# Shaping a minibinder against a YCII-related domain-containing protein

Target sequence: MTQYMLSVHSVEGEVRDPMTEEEMRQSHKQLAVLEQQMHSAGAWVFSGRLHEPDTATVVRVSAGEVLTTDGPFAESKEHLGGFYVIQADDLDAALAWASKVTAAIRTPIEVRAFAAFADRPQAFEQFGD

Starting binder, 91 residues: MSVDERLYRELLPVAEENDGEEAEDKMYRAAFKLYRRLQAAYEEAKKNRGNRRARRRARRLARDLNDFRDIFHFALRDVSEEVARRRRRRR

Backbone model:
């Protein structure tokens, strides 16, 4: 299994059409059911939400000194807001989950695989083939 | 204050003071009330087009409205989990 990040990005732009209270309730209920399904299938790893990029701090080394600066790493009109980390057999399985998420929240979902570590086998361990 | 922080702070007392379906219903109403307040503030800021401060505020409120739509699910879940955690500790 591979881990995938399913990301919601907040995008600067025109205000979208207003939600009704019923739409808000249904969207949340659909997502709650889906999250339970992720747990039951063993796909759930964790989920989170980040504060707005205005709250970020960049830490770097410059001329031998550690410096911090306020704000996001780069100015952008798109910012990561919330995410799921899931386990799936392959990208198609991850996209199936993402399709259900985007249907529930009506926001695009970016799907990205976690990179596998490049790993050197120890002298006594061997991979097949 | 970010939208997710405002949601969390407004919803947590409502969820904690109520039980079951009543708590859930009141949380949704409180979240929607916040959403409507943001909408009203945005429309008011838009009416003051000649004021640079008001235009800047309108842009911020537009981001808040779109962000609300993107993230309120996470905030509601976080509140529900926190209430459950608190109740396990206080029984």

The site on this YCII-related domain-containing protein spans strands carrying Val8, Ser10, Arg49 and Tyr84, a loop running through Val15 and Met19, and a helix bearing Met24, His28 and Glu35. The binder meets it mainly with helices 2 and 3. All structures and binding effects here are predicted by computer, not measured in a laboratory.

Swaps are always in the binder. Each mutant is built from and compared with the template, the best design so far.

## The middle of the site

Problem: Should we expect Phe32→Leu with Phe74→Leu to leave binding intact, or change it?

Solution: Change it, much for the worse, in the prediction. Binder Phe32 rests on target Thr20, Glu21 and Met24, and Phe74 on target Val8, Arg49, Gly82 and Tyr84. The mutant cannot be placed reliably on the target. Leucines may cover too little surface, but neither swap can be blamed individually.

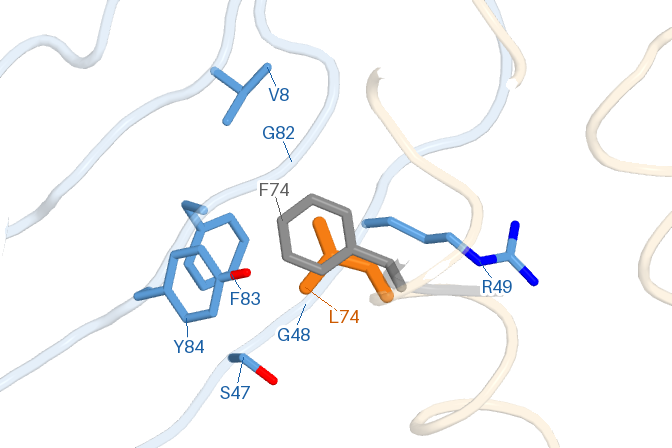
Phe74→Leu near target Val8, Arg49 and Tyr84, with the old side chain gray, the new one orange and target residues blue. The close-ups each come from a single predicted structure, whose polar contacts are dashed; the text goes by what most predictions agree on, which may be fewer bonds.

Problem: Is Arg69→Pro best labelled beneficial, detrimental or neutral?

Solution: Beneficial for predicted binding. The arginine hydrogen-bonds to the backbone of target Asp17 but lies beside target Arg16, another positive charge. Proline instead nestles against target Met19 and Ile105. Less repulsion and a compact nonpolar fit probably outweigh proline's usual cost in a helix. This mutant becomes the template.

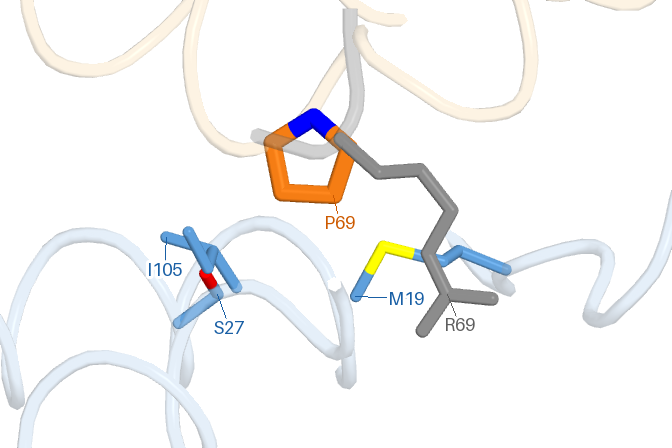
Arg69→Pro near target Met19 and Ile105, with the old binder overlaid on the new pose.

Problem: Are Tyr28→Trp, Ala62→Arg and Pro69→Phe together deleterious to binding?

Solution: Yes, severely, as modelled. Tryptophan trades target His28 for Glu21, arginine loses target Glu14 and only grazes Val15, and phenylalanine trades target Ile105 for Arg16. The binder's salt bridges to target Glu12 also vanish. Every swap adds bulk, so crowding is plausible, though its source is unresolved. The template stays.

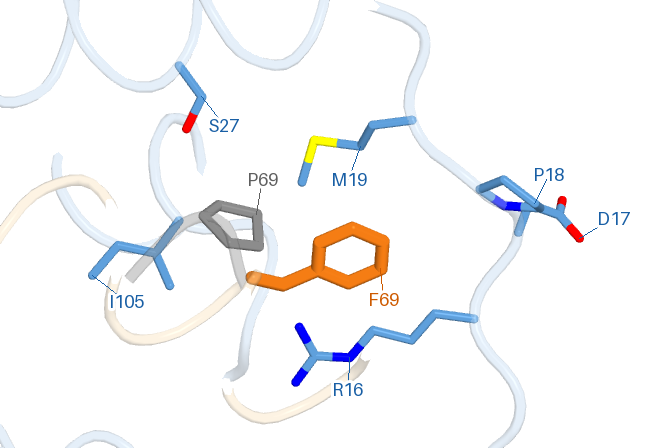
Pro69→Phe near target Arg16, Met19 and Ile105.

Problem: Will His73→Phe let the binder engage the target more strongly?

Solution: Yes, more strongly, by prediction. Histidine hydrogen-bonds to target His28 and Glu35. Phenylalanine gives up those bonds, keeps contact with target Leu31 and Glu35, and adds Ala32. This patch of helix seems to value a nonpolar ring over polar pairing. The swap joins the template.

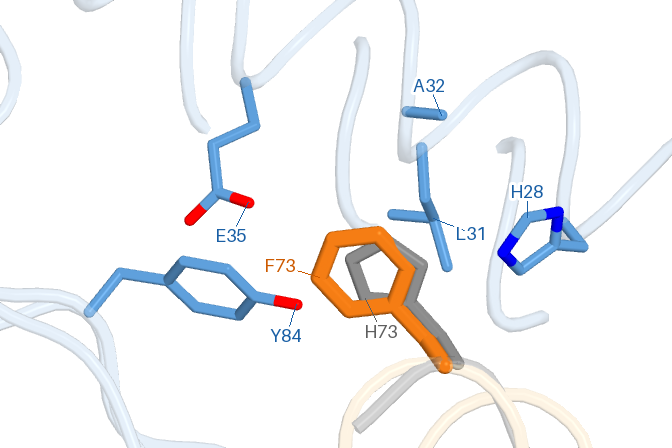
His73→Phe near target Leu31, Ala32 and Glu35.

Problem: Should we expect Phe73→Leu to preserve binding, or alter it?

Solution: Alter it, for the worse, according to the model. Leucine holds target Leu31 and reaches Tyr84, but lets go of Ala32 and Glu35. Being nonpolar is apparently insufficient without the ring's broad face. Phe73 remains.

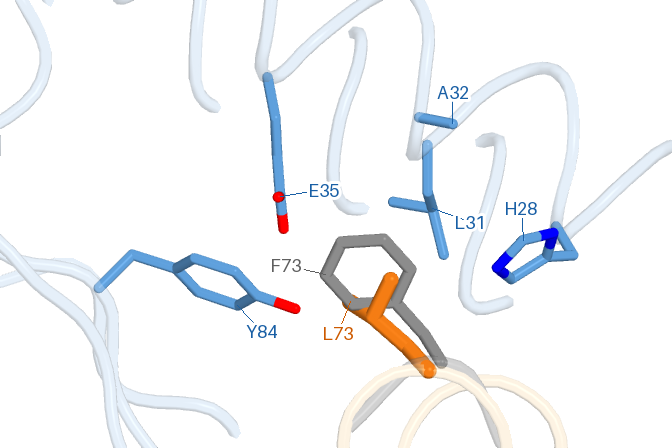
Phe73→Leu near target Leu31, Ala32, Glu35 and Tyr84.

## Helix 3 along the strands and loop

Problem: Choose one label for Arg63→Lys, Asp70→His and Ile71→Glu combined: beneficial, detrimental or neutral.

Solution: Detrimental to computed binding. Lysine keeps the salt bridge to target Glu52 but loses that to Glu12. Histidine abandons aspartate's bridge to target Arg49 for Val8, Ile105 and Thr107, while glutamate replaces isoleucine's packing on Arg49 with a bridge. The rearranged charges may fit less well, but the causes cannot be separated. The template stands.

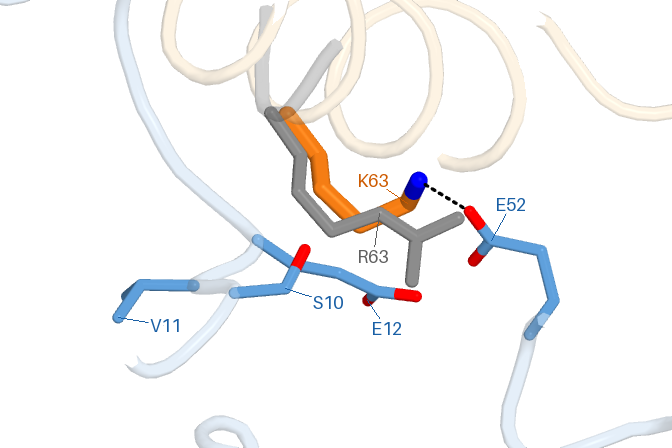
Arg63→Lys near target Ser10, Glu12 and Glu52.

Problem: Is Asn66→Leu deleterious to binding?

Solution: No, it is predicted to be about neutral. Asparagine hydrogen-bonds to the backbone of target Glu14 and Arg16, whereas leucine leans on target Gly13 and Val15. Nonpolar contact may repay the lost bonds. With no clear gain, Asn66 stays.

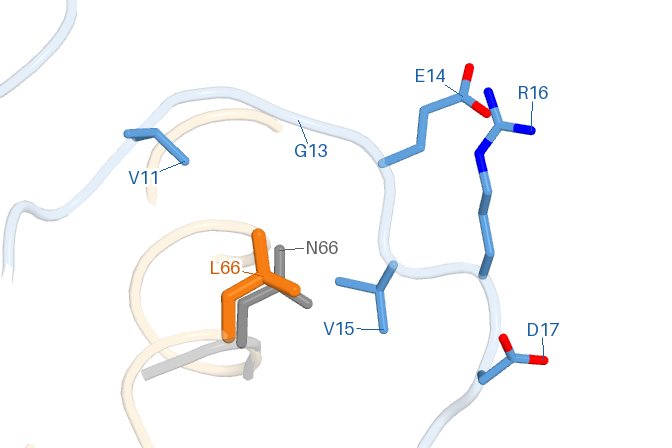
Asn66→Leu near target Gly13, Glu14, Val15 and Arg16.

Problem: Will Phe68→Ser make the binder hold the target more strongly?

Solution: No, about as strongly, in the model. Phenylalanine touches target Met24, which serine scarcely reaches. Binder Pro69 now contacts that methionine, perhaps compensating. The template keeps Phe68.

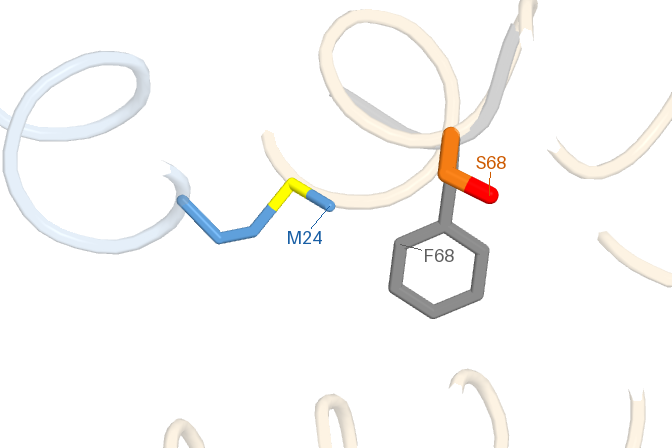
Phe68→Ser near target Met24.

Problem: Should we expect Tyr28→Met, Asp67→Leu and Asp70→Phe together to leave binding intact, or change it?

Solution: Change it, for the better, by prediction. Methionine loses tyrosine's hydrogen bond to target His28 but adds contact with Met24. Leucine exchanges a hydrogen bond to target Ser10 for packing on Ser10 and Thr107. Phenylalanine surrenders the bridge to target Arg49 and spreads across Val8, Arg49, Gly82, Tyr84 and Ile105. Burying nonpolar surface probably pays, though the credit belongs to the set. All three enter the template.

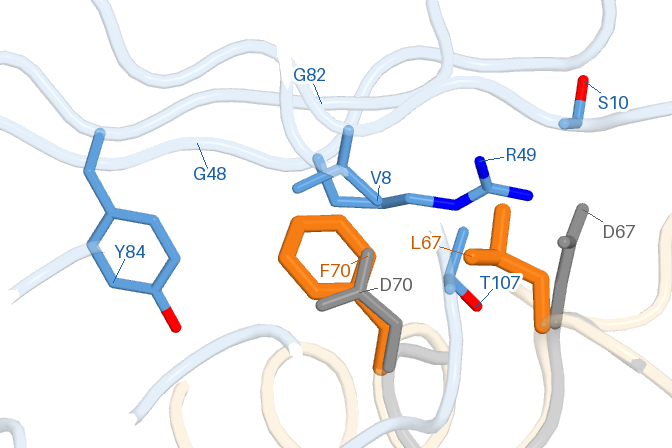
Asp70→Phe and Asp67→Leu near target Val8, Ser10, Arg49, Tyr84 and Thr107.

## Around target Arg49 and His28

Problem: Which label fits Ile71→Gln with Phe74→Met: beneficial, detrimental or neutral?

Solution: Detrimental, as computed. Glutamine touches target Arg49 as isoleucine does. Methionine keeps the ring's neighbours, target Ser47, Gly48 and Arg49, and adds a backbone hydrogen bond to Arg49. Binder Arg77 loses its bond to the backbone of target Ser47. These contacts explain little, though flexible side chains may pack less snugly. Neither swap is kept.

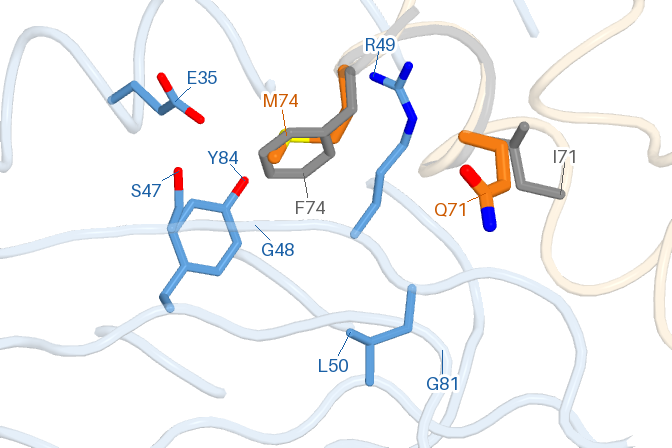
Phe74→Met and Ile71→Gln near target Ser47, Gly48 and Arg49.

Problem: Is Asp4→Leu deleterious to binding?

Solution: Yes, it is predicted to be deleterious. This helix 1 aspartate forms a salt bridge with target Arg49. Leucine cannot, and rests on target His51 instead, while binder Ile71 also leaves Arg49. The charge pair likely helps position the arginine. Asp4 stays.

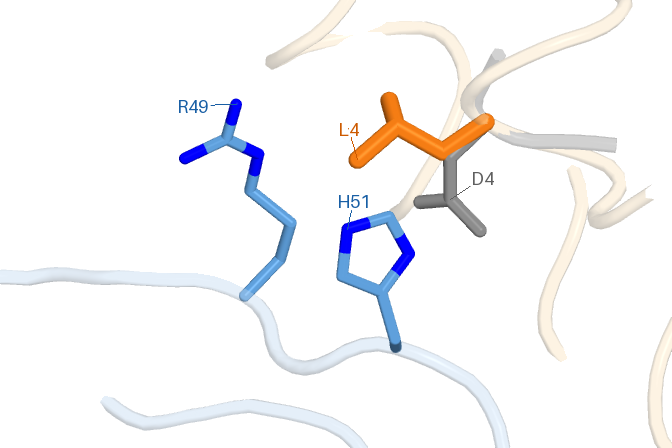
Asp4→Leu near target Arg49 and His51.

Problem: Will Arg6→Glu with Leu76→Ala let the binder engage the target more strongly?

Solution: Yes, stronger binding is predicted. Neither residue at binder position 6 contacts the target consistently, and alanine mostly gives up leucine's contact with target His28. Binder Arg59 regains a salt bridge to target Glu12, but the local contacts do not explain the improvement. Both swaps pass into the template.

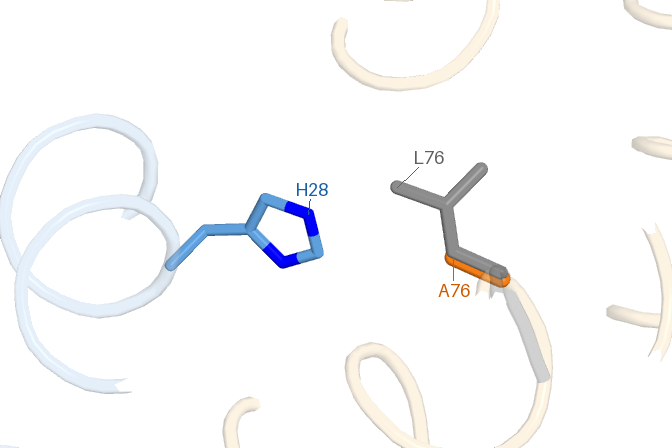
Leu76→Ala near target His28.

Problem: Should we expect Phe74→Asp to leave binding as it is, or shift it?

Solution: Shift it, for the worse, in the model. Aspartate gains a salt bridge to target Arg49 but loses the ring's cover of Ser47 and Gly48. Because this swap comes alone, it suggests that broad packing is worth more here than a charge pair. Phe74 remains.

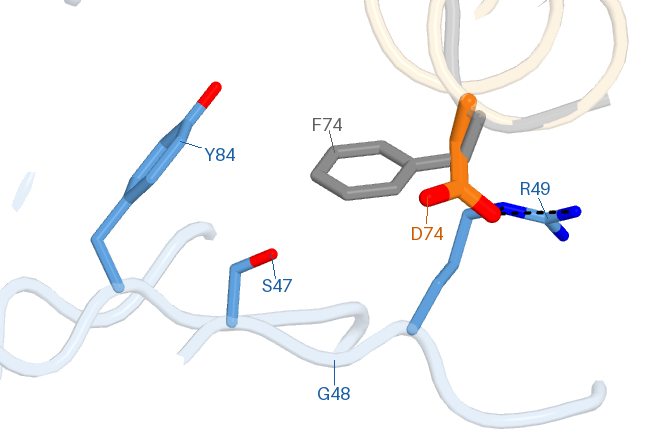
Phe74→Asp near target Ser47, Gly48 and Arg49.

## From the strands to the Met19 loop

Problem: Label Ala62→Met with Phe70→Glu as beneficial, detrimental or neutral.

Solution: Detrimental to predicted binding. Methionine extends alanine's contact with target Glu14 and Val15 to Glu12 and Gly13. Glutamate bridges to target Arg49 and hydrogen-bonds to the Gly82 backbone, but loses Tyr84 and Ile105. Burying a charge among nonpolar residues may be costly, although methionine could contribute too. The template is unchanged.

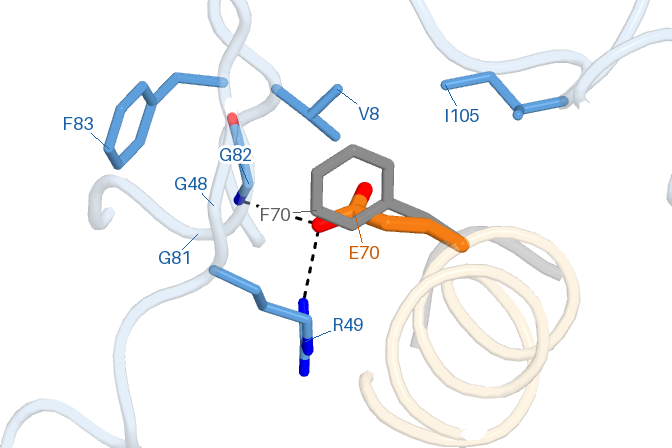
Phe70→Glu near target Val8, Arg49, Gly82 and Ile105.

Problem: Are Tyr35→Ala and Leu67→Asp jointly deleterious to binding?

Solution: Yes, deleterious, as modelled. Tyrosine lies against target Met19 and Met24 and hydrogen-bonds to the Met19 backbone, while alanine merely brushes Met24. Aspartate exchanges leucine's contact with target Val8 for a hydrogen bond to Ser10 and a bridge to Arg49. Lost packing at either position could be responsible. Neither swap carries forward.

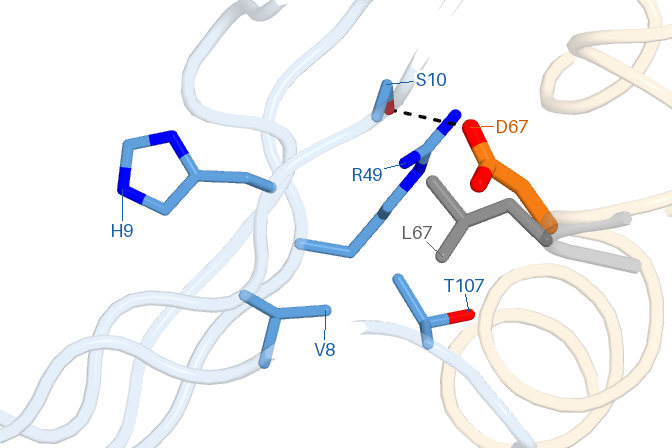
Leu67→Asp near target Val8, Ser10 and Arg49.

Problem: Will Phe32→Tyr let the binder grip the target more strongly?

Solution: No, about as strongly, by computation. The ring still covers target Thr20, Glu21 and Met24, and tyrosine adds hydrogen bonds to the backbone of Met19 and Glu21. These may simply replace bonds to water. Phe32 stays.

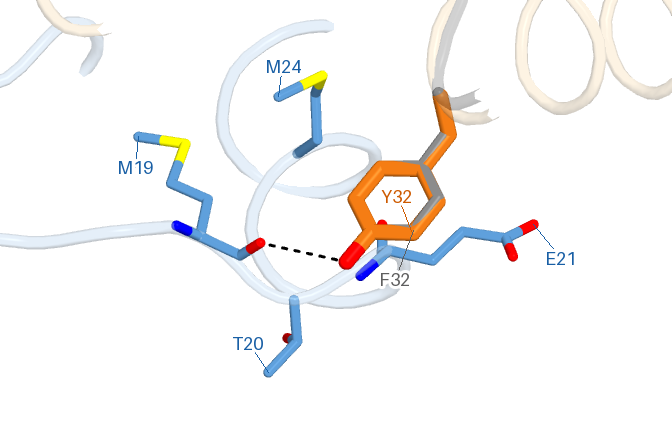
Phe32→Tyr near target Met19, Thr20, Glu21 and Met24.

## The whole interface

The best design overall carries Arg6→Glu, Tyr28→Met, Asp67→Leu, Arg69→Pro, Asp70→Phe, His73→Phe and Leu76→Ala. Its predicted binding is far better than the starting binder's, and its interface is modelled with confidence.

Final binder: MSVDEELYRELLPVAEENDGEEAEDKMMRAAFKLYRRLQAAYEEAKKNRGNRRARRRARRLARDLNLFPFIFFFAARDVSEEVARRRRRRR

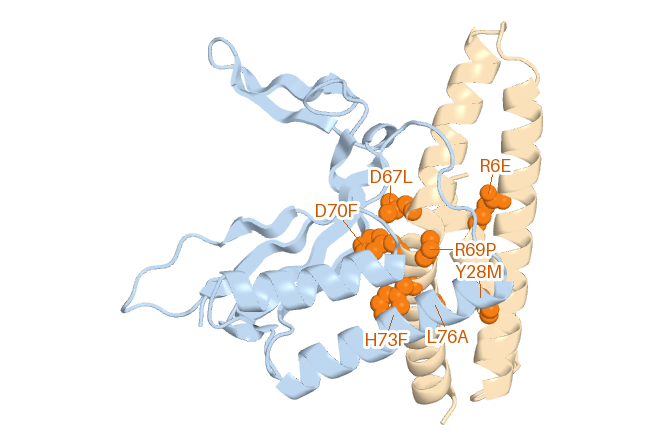
The final complex, with the target pale blue, the binder pale orange and side chains that differ from the start as orange spheres.

The predictions favor a nonpolar core on binder helix 3: compact Pro69 against target Met19, Phe73 on target Leu31 and Ala32, and Phe74 over target Ser47 to Arg49. They also favor Leu67 and Phe70 on the strands around target Val8, with Met28 on the target helix, although these were gained together. Either phenylalanine or tyrosine suits binder position 32, and Tyr35 may help by covering the target's methionines. Binder positions 66 and 68 appear more forgiving.

Charge is favored at the rim, where binder Asp4 pairs with target Arg49. Binder Arg59, Arg63 and Arg77 likewise meet target glutamates in the model. The predictions argue against removing the Asp4 charge, replacing the rings at 73 and 74, or adding bulk at 28, 62 and 69 together. They also discourage trading core packing for extra salt bridges to target Arg49: every mutant with a new acid at 67, 70, 71 or 74 forms that bridge, yet is predicted to bind less well.